User: The target is a YCII-related domain-containing protein from an unclassified Actinoplanes, or possibly one domain of it.

Target sequence: MRYMLWMLDAGSFQRGQRLAPAAEAVTVRVRDGETQVTKGPFAATPVPVGGFEIVDVLDLDQAIAIAAAHPAGAEIRPFHPEEH

Starting minibinder: GLVVEIQKAEENILIRIFKEENAEEVAVGTYNPDKDRVDLDIDKAALYGVTEEEIEAVAELNKDLFRKAYEEVEEARRRS

This is the structural model for those sequences.
């Protein structure tokens, strides 16, 4: 089972990977059948520098144990099963 | 419609998909370079009336952008 551990507060990172600043994100829209790319986040409110970790574990309880080890906690997001 | 946000990380990219009309997040995930596709959590999509098929279409439409952003992250990582 694969989960994304999403850390909204970048605090002290011991695992996972740090996101670049939100201001450096790009936003992509389709307008009148045309793809438009703009610099900056879609959401109006900037978020602190955060990060994420991808874990492959037996079940949700194991993902919770890893998430609980992060100093600021983490949000747990399950990926859909992969197709073969 | 759906709006896609791409944000770089140290080893990959973060992909978020929003419903433009209300700014609700309907999917989040990363790029999978081994399969040239995205891995997404879409559990909340149905709450906002967005189907898996709609999300998959948007992901496919933007696949070249995801791959390019991932490749830029990989190149930067190998140089650091």
């Amino acid at each position: 089972m694969r989960y994304m551990l999403w850390m909204l507060d970048a605090g002290s990172f011991q695992r996972g990977q740090r996101l670049a600043p939100a201001a450096e994100a790009v936003t992509v829209r389709v307008r009148d059948g045309e793809t438009q790319v703009t610099k900056g986040p879609f959401a109006a409110t900037p978020v602190p520098v955060g990060g994420f970790e991808i874990v492959d574990v037996l079940d949700l309880d194991q993902a919770i144990a890893i998430a609980a080890a992060h100093p600021a906690g983490a949000e747990i997001r399950p990926f859909h099963p992969e197709e073969h | 419609g759906l709006v896609v946000e791409i944000q770089k990380a140290e080893e990959n990219i973060l992909i978020r998909i929003f419903k433009e009309e209300n700014a609700e997040e309907v999917a989040v995930g990363t790029y999978n370079p081994d399969k040239d596709r995205v891995d997404l959590d879409i559990d909340k999509a149905a709450l906002y009336g967005v189907t898996e098929e709609e999300i998959e279409a948007v992901a496919e439409l933007n696949k070249d952008l995801f791959r390019k952003a991932y490749e830029e992250v990989e190149e930067a990582r190998r140089r650091s």

Reply: The structures and binding effects that follow are plausible, but all are predicted rather than measured.

User: What does V3I+D43L do to the binder?

Reply: Predicted binding is about the same, so the starting design remains the parent sequence. In the first strand, I3 rests against target R29 and F42 just as valine does. Loop residue L43 leans on target P78, which aspartate only grazes, while binder E20 loses contact with target F42. The small gain and loss may cancel.

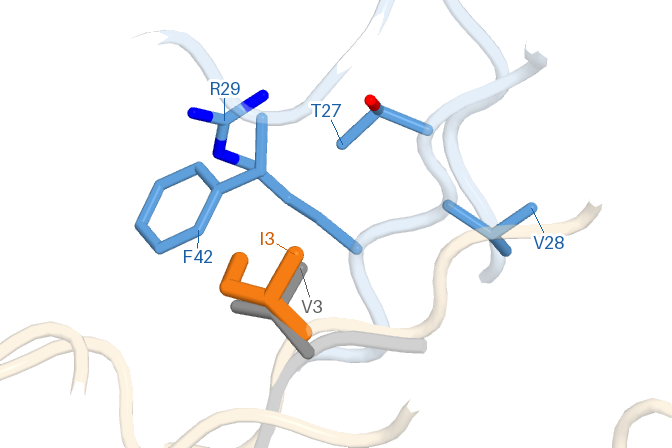
V3I is shown near target R29 and F42, with the old side chain gray, the new one orange and target residues blue. Each close-up shows one of several predicted models, with close polar atoms joined by dashes; only those that persist from model to model count as bonds in the text.

User: What about E11N?

Reply: Predicted binding is stronger, and this becomes the parent sequence. Either residue at this loop position hydrogen-bonds to target Q17 through its backbone, so the local contact doesn't explain the gain. Some nearby contacts fade, but the binder now grips the target's C-terminal tail: binder K35 forms a salt bridge with E83, and binder R37 and V38 hydrogen-bond to the H84 backbone. That distant grip may account for the result.

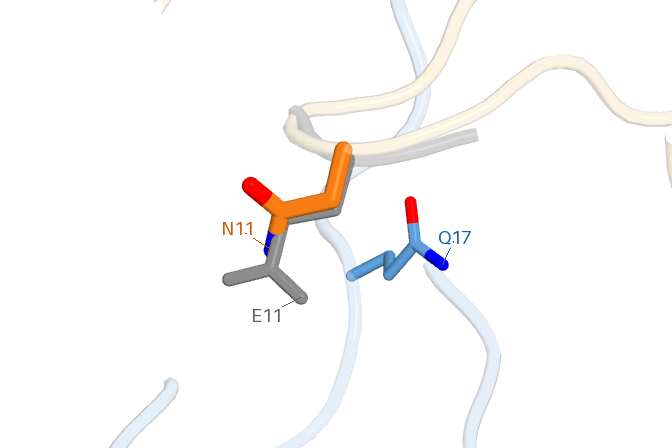
E11N is shown beside target Q17.

User: How does Q7Y+R16K compare?

Reply: It leaves predicted binding essentially unchanged and isn't kept. In the first strand, Q7 touches target L19 and A25 and hydrogen-bonds to the A20 backbone. Tyrosine lies against A22 and A25 but loses that bond. In the second strand, K16 reaches target W6, where arginine has no lasting contact. New packing may offset the lost bond.

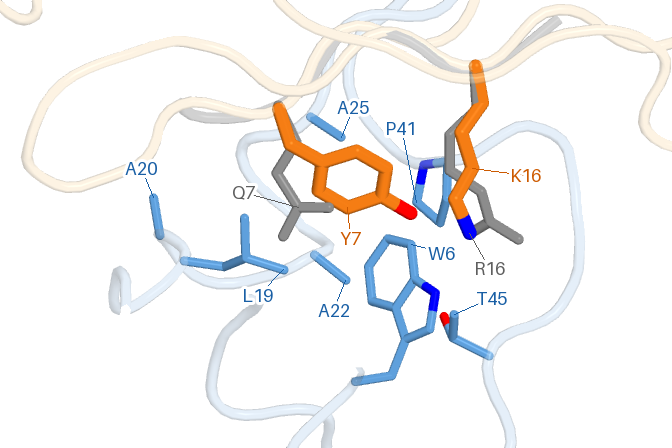
Q7Y+R16K is shown with target W6, L19, A20, A22 and A25.

User: What happens with D41E?

Reply: The design is predicted to bind more weakly and is dropped. In the binder's fourth strand, D41 sits against target F79 and H80 and hydrogen-bonds to the H80 backbone. The longer glutamate keeps F79 but trades H80 for a salt bridge with target R2. Binder K35 and R37 also lose their bonds to the tail, suggesting that an extra methylene disturbs its placement.

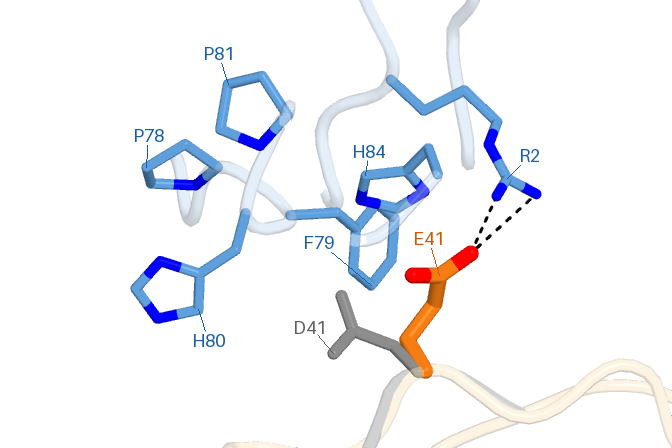
D41E is shown with target R2, F79 and H80.

User: And D41T at the same position?

Reply: Predicted binding is weaker here too, so D41 stays. The branched, neutral threonine contacts target R77, P78 and F79 but leaves H80, and the tail bonds of binder K35, R37 and V38 disappear. A short side chain alone seems insufficient, so aspartate's charge and shape may both matter.

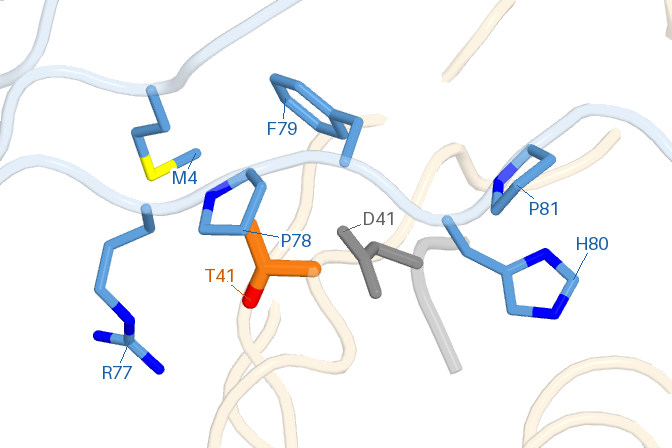
D41T is shown with target R77, P78, F79 and H80.

User: What is the effect of E5D+R37N?

Reply: Predicted binding is much weaker, and the pair is discarded. In the first strand, D5 keeps glutamate's hydrogen bond to the target F42 backbone but no longer reaches A25 or P41. In the fourth, R37 lies against target H84 and bonds to its backbone, whereas N37 makes no lasting contact. Binder V38 lets go of H84 too. Either shortened side chain could contribute.

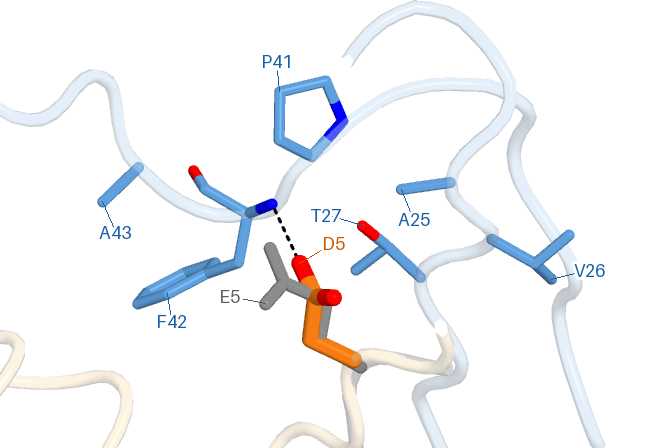
E5D is shown with target A25, P41 and F42.

User: How does E5I+A9Y+L61F fare?

Reply: It weakens predicted binding, so the parent sequence stands. I5 touches target F42 but cannot make glutamate's side-chain hydrogen bond, and it leaves A25 and P41. Loop residue Y9 adds target L19 to alanine's contacts with Q17 and F52, while helical F61 meets target V30 as leucine does. The binder shifts, and its Q7 and E10 lose bonds to the target backbone. The added bulk may be responsible, though no mutation is isolated.

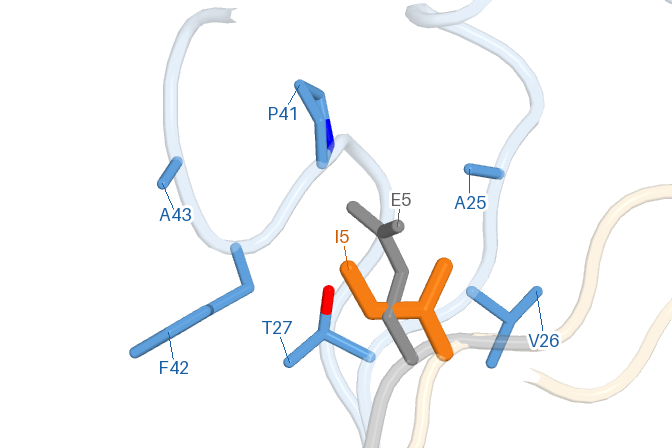
E5I is shown with target A25, P41 and F42.

User: What does R37S do?

Reply: Binding is predicted to be far weaker, and R37 is retained. Serine makes no consistent contact with the target, and the backbone bonds from binder V38 to target H84 and binder L40 to target E82 vanish. Arginine's reach and positive charge probably help secure this acidic tail, which would also fit the loss of contact with asparagine.

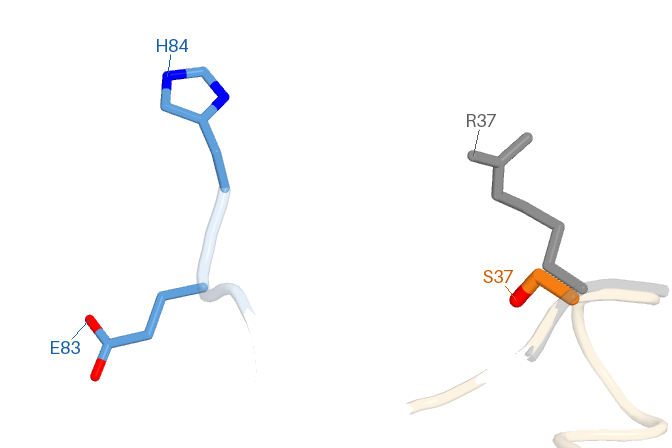
R37S is shown with target E83 and H84.

User: What about L14F+D41E+N62H?

Reply: Predicted binding comes out weaker, and none of these is kept. In the second strand, F14 adds target M4 to leucine's contacts with W6, L19 and F52. Helical H62 settles against target V28 and T35, where asparagine only brushes V28. E41 keeps the H80 backbone bond this time, yet binder K35 and R37 again lose their tail bonds. D41E is unfavorable alone and may outweigh the extra packing.

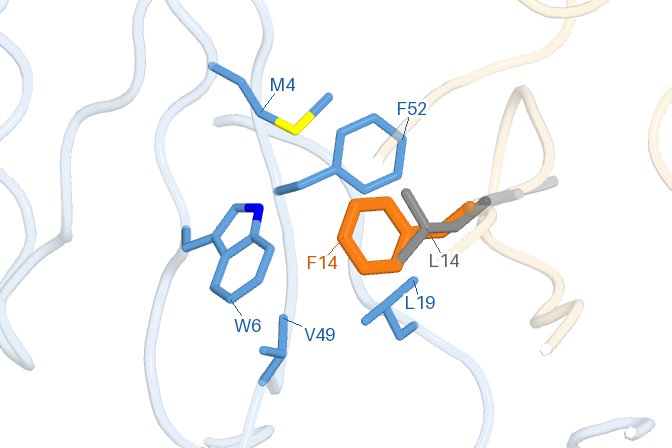
L14F is shown with target M4, W6, L19 and F52.

User: How does L40H+K44D turn out?

Reply: It gives weaker predicted binding and is set aside. In the fourth strand, L40 pairs its backbone with target E82 and rests against H84. The more polar histidine merely skims F79 and H80, and binder R37 and V38 release H84. In the first helix, D44 removes a positive charge near target R77 but finds no stable partner. Losing the tail likely costs more than easing that repulsion gains.

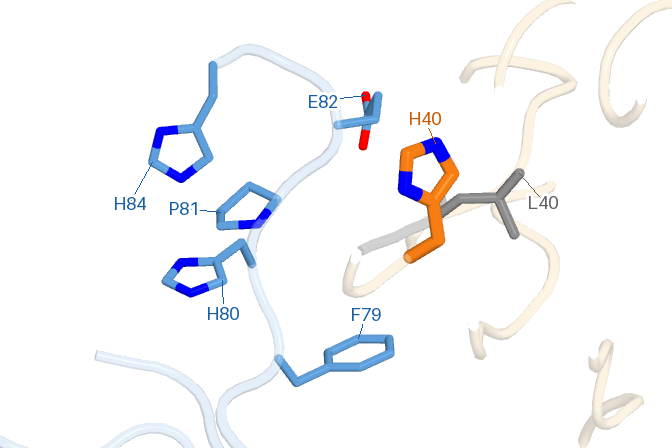
L40H is shown with target F79, H80, E82 and H84.

User: And D41H+I42Q?

Reply: Predicted binding weakens, leaving the parent sequence in place. H41 touches target F79 but loses H80. In the adjoining loop, I42 lies against target H84, while polar glutamine has no lasting partner. Binder R37 and V38 lose their bonds to H84, so the pair seems to loosen the tail.

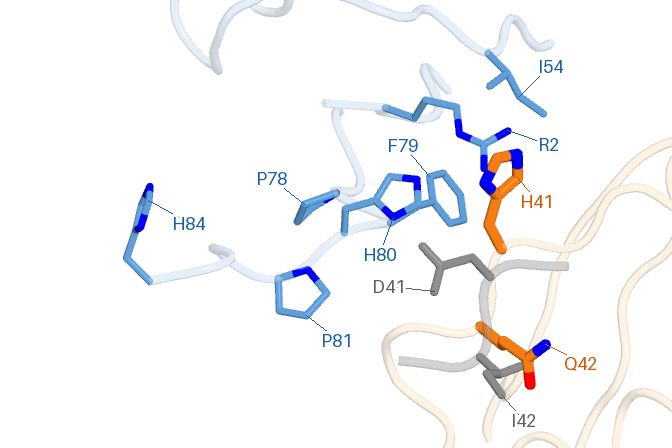
D41H+I42Q is shown with target F79, H80 and H84.

User: What does D39E+E56S change?

Reply: Predicted binding strengthens, and the design takes over as the parent sequence. In the fourth strand, E39 remains near the like charge of target E83, as aspartate is. In the second helix, S56 keeps glutamate's hydrogen bond to target H84 without packing against it. The contacts offer no clear explanation, although removing a negative charge near the acidic tail may help.

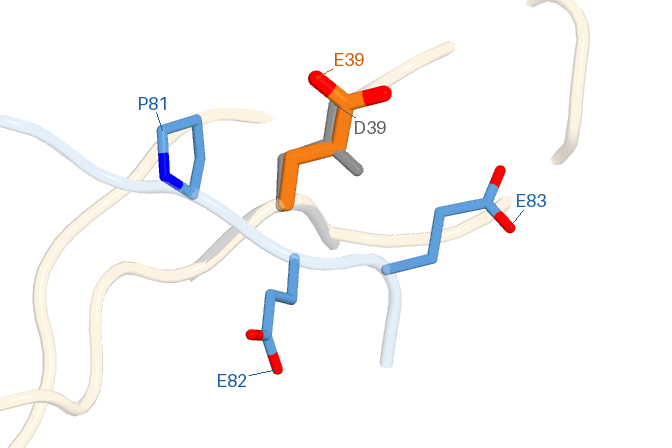
D39E is shown with target P81, E82 and E83.

User: What comes of A9G+V28Y+T30V?

Reply: Stronger binding is predicted, making this the parent sequence. In the binder's third strand, Y28 keeps valine's contacts with target M4 and W6, extends to R77 and F79, and hydrogen-bonds to the P78 backbone. V30 replaces threonine's hydroxyl with a methyl and touches target I54 as well as F52. G9 gives up alanine's packing on target Q17 and F52, while neighboring E10 gains contacts with target Q17 and R18. Better coverage of the hydrophobic sheet is a plausible cause, but the credit can't be divided.

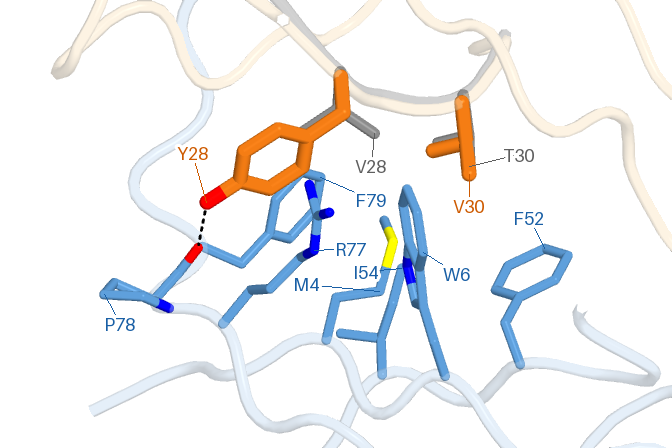
V28Y+T30V is shown with target M4, W6, F52, I54, R77, P78 and F79.

User: How about I13V+L40F?

Reply: Predicted binding is weaker, so neither is adopted. In the second strand, V13 loses isoleucine's faint contact with target F52. F40 preserves leucine's backbone bond to target E82 and its packing on H84. H84 gains contact with binder I55 but stops packing against binder V38. The ring may rearrange the tail, though these small changes don't settle the cause.

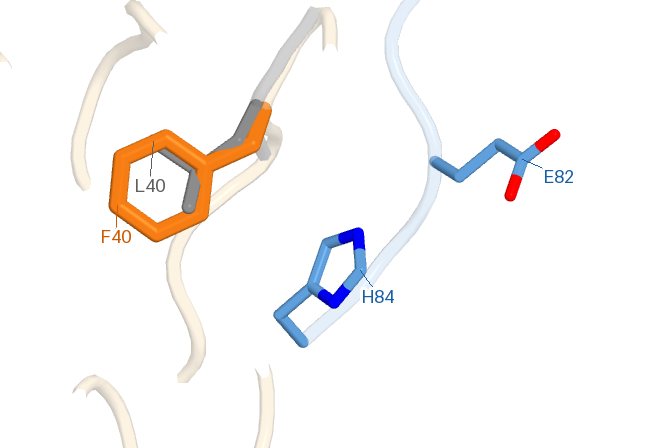
L40F is shown with target E82 and H84.

User: What does E10D+L14Y+L40F give?

Reply: Predicted binding is much weaker, and the parent sequence is unchanged. Loop residue D10 keeps its hydrogen bonds to target Q17 and R18 but stops packing on Q17, and F40 retains leucine's contacts. Y14 keeps the hydrophobic contacts and adds hydrogen bonds to target W6 and R77, while binder Y28 loses W6. The tyrosines may crowd each other, but the contacts don't clearly explain so large a drop.

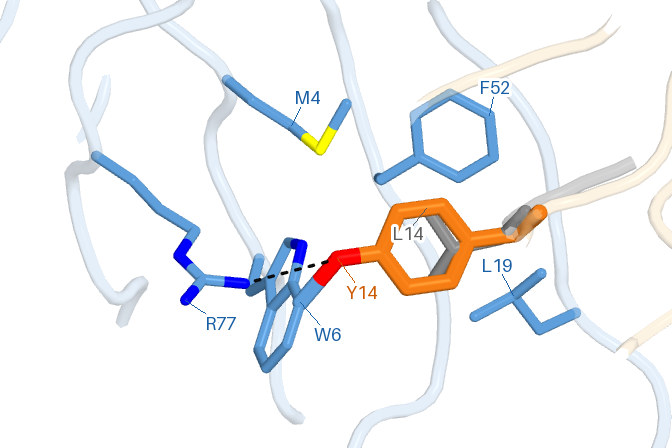
L14Y is shown with target M4, W6, L19, F52 and R77.

User: What happens with I6E+E25S?

Reply: Predicted binding is far weaker, and the pair is not kept. The binder can't be placed reliably, so its new contacts are unknown. In the parent sequence, first-strand I6 pairs its backbone with target V26, and third-strand E25 forms a salt bridge with target R77. Serine cannot make that bridge, and glutamate, charged and less suited to strands than isoleucine, may disrupt the pairing.

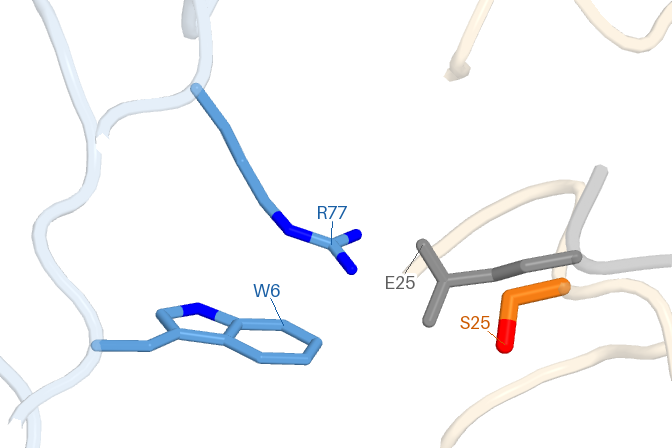
E25S is laid onto the parent sequence's pose, with target W6 and R77.

User: Which design is best overall?

Reply: The one carrying A9G+E11N+V28Y+T30V+D39E+E56S. Its predicted binding is far stronger than the starting design's, and its interface is modelled with confidence.

Final sequence: GLVVEIQKGENNILIRIFKEENAEEVAYGVYNPDKDRVELDIDKAALYGVTEEEISAVAELNKDLFRKAYEEVEEARRRS

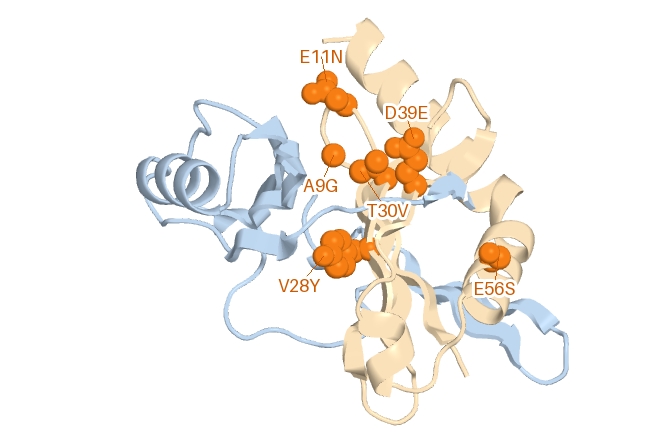
The final complex is shown with the target pale blue, the binder pale orange and side chains that differ from the start as orange spheres.

User: What does this target want from a binder?

Reply: The predictions favor backbone pairing on both sides of a hydrophobic center. On one side, binder V4, I6, K8 and E10 pair with target V28, V26, A20 and R18. In the center, binder L14, Y28 and V30 cover target M4, W6, F52 and I54, with room for an aromatic side chain at 28 and a small nonpolar one at 30. Around it, acidic binder E20 and E25 meet target R29, R31 and R77.

On the other side, binder V38 and L40 pair with the target's tail. This grip appears to favor a long, positive arginine at binder position 37, aspartate at 41 and aliphatic residues at 40 and 42, with K35 bridging to target E83. N11 and the E39 and S56 pair are also favored, for less clear reasons.

The predictions argue against shortening R37 or replacing D41. On less direct evidence from combined mutations, they also disfavor rings at binder positions 14 and 40, and changes to E5, I6 or E25. Extra local contacts seldom appear to compensate for loosening the tail.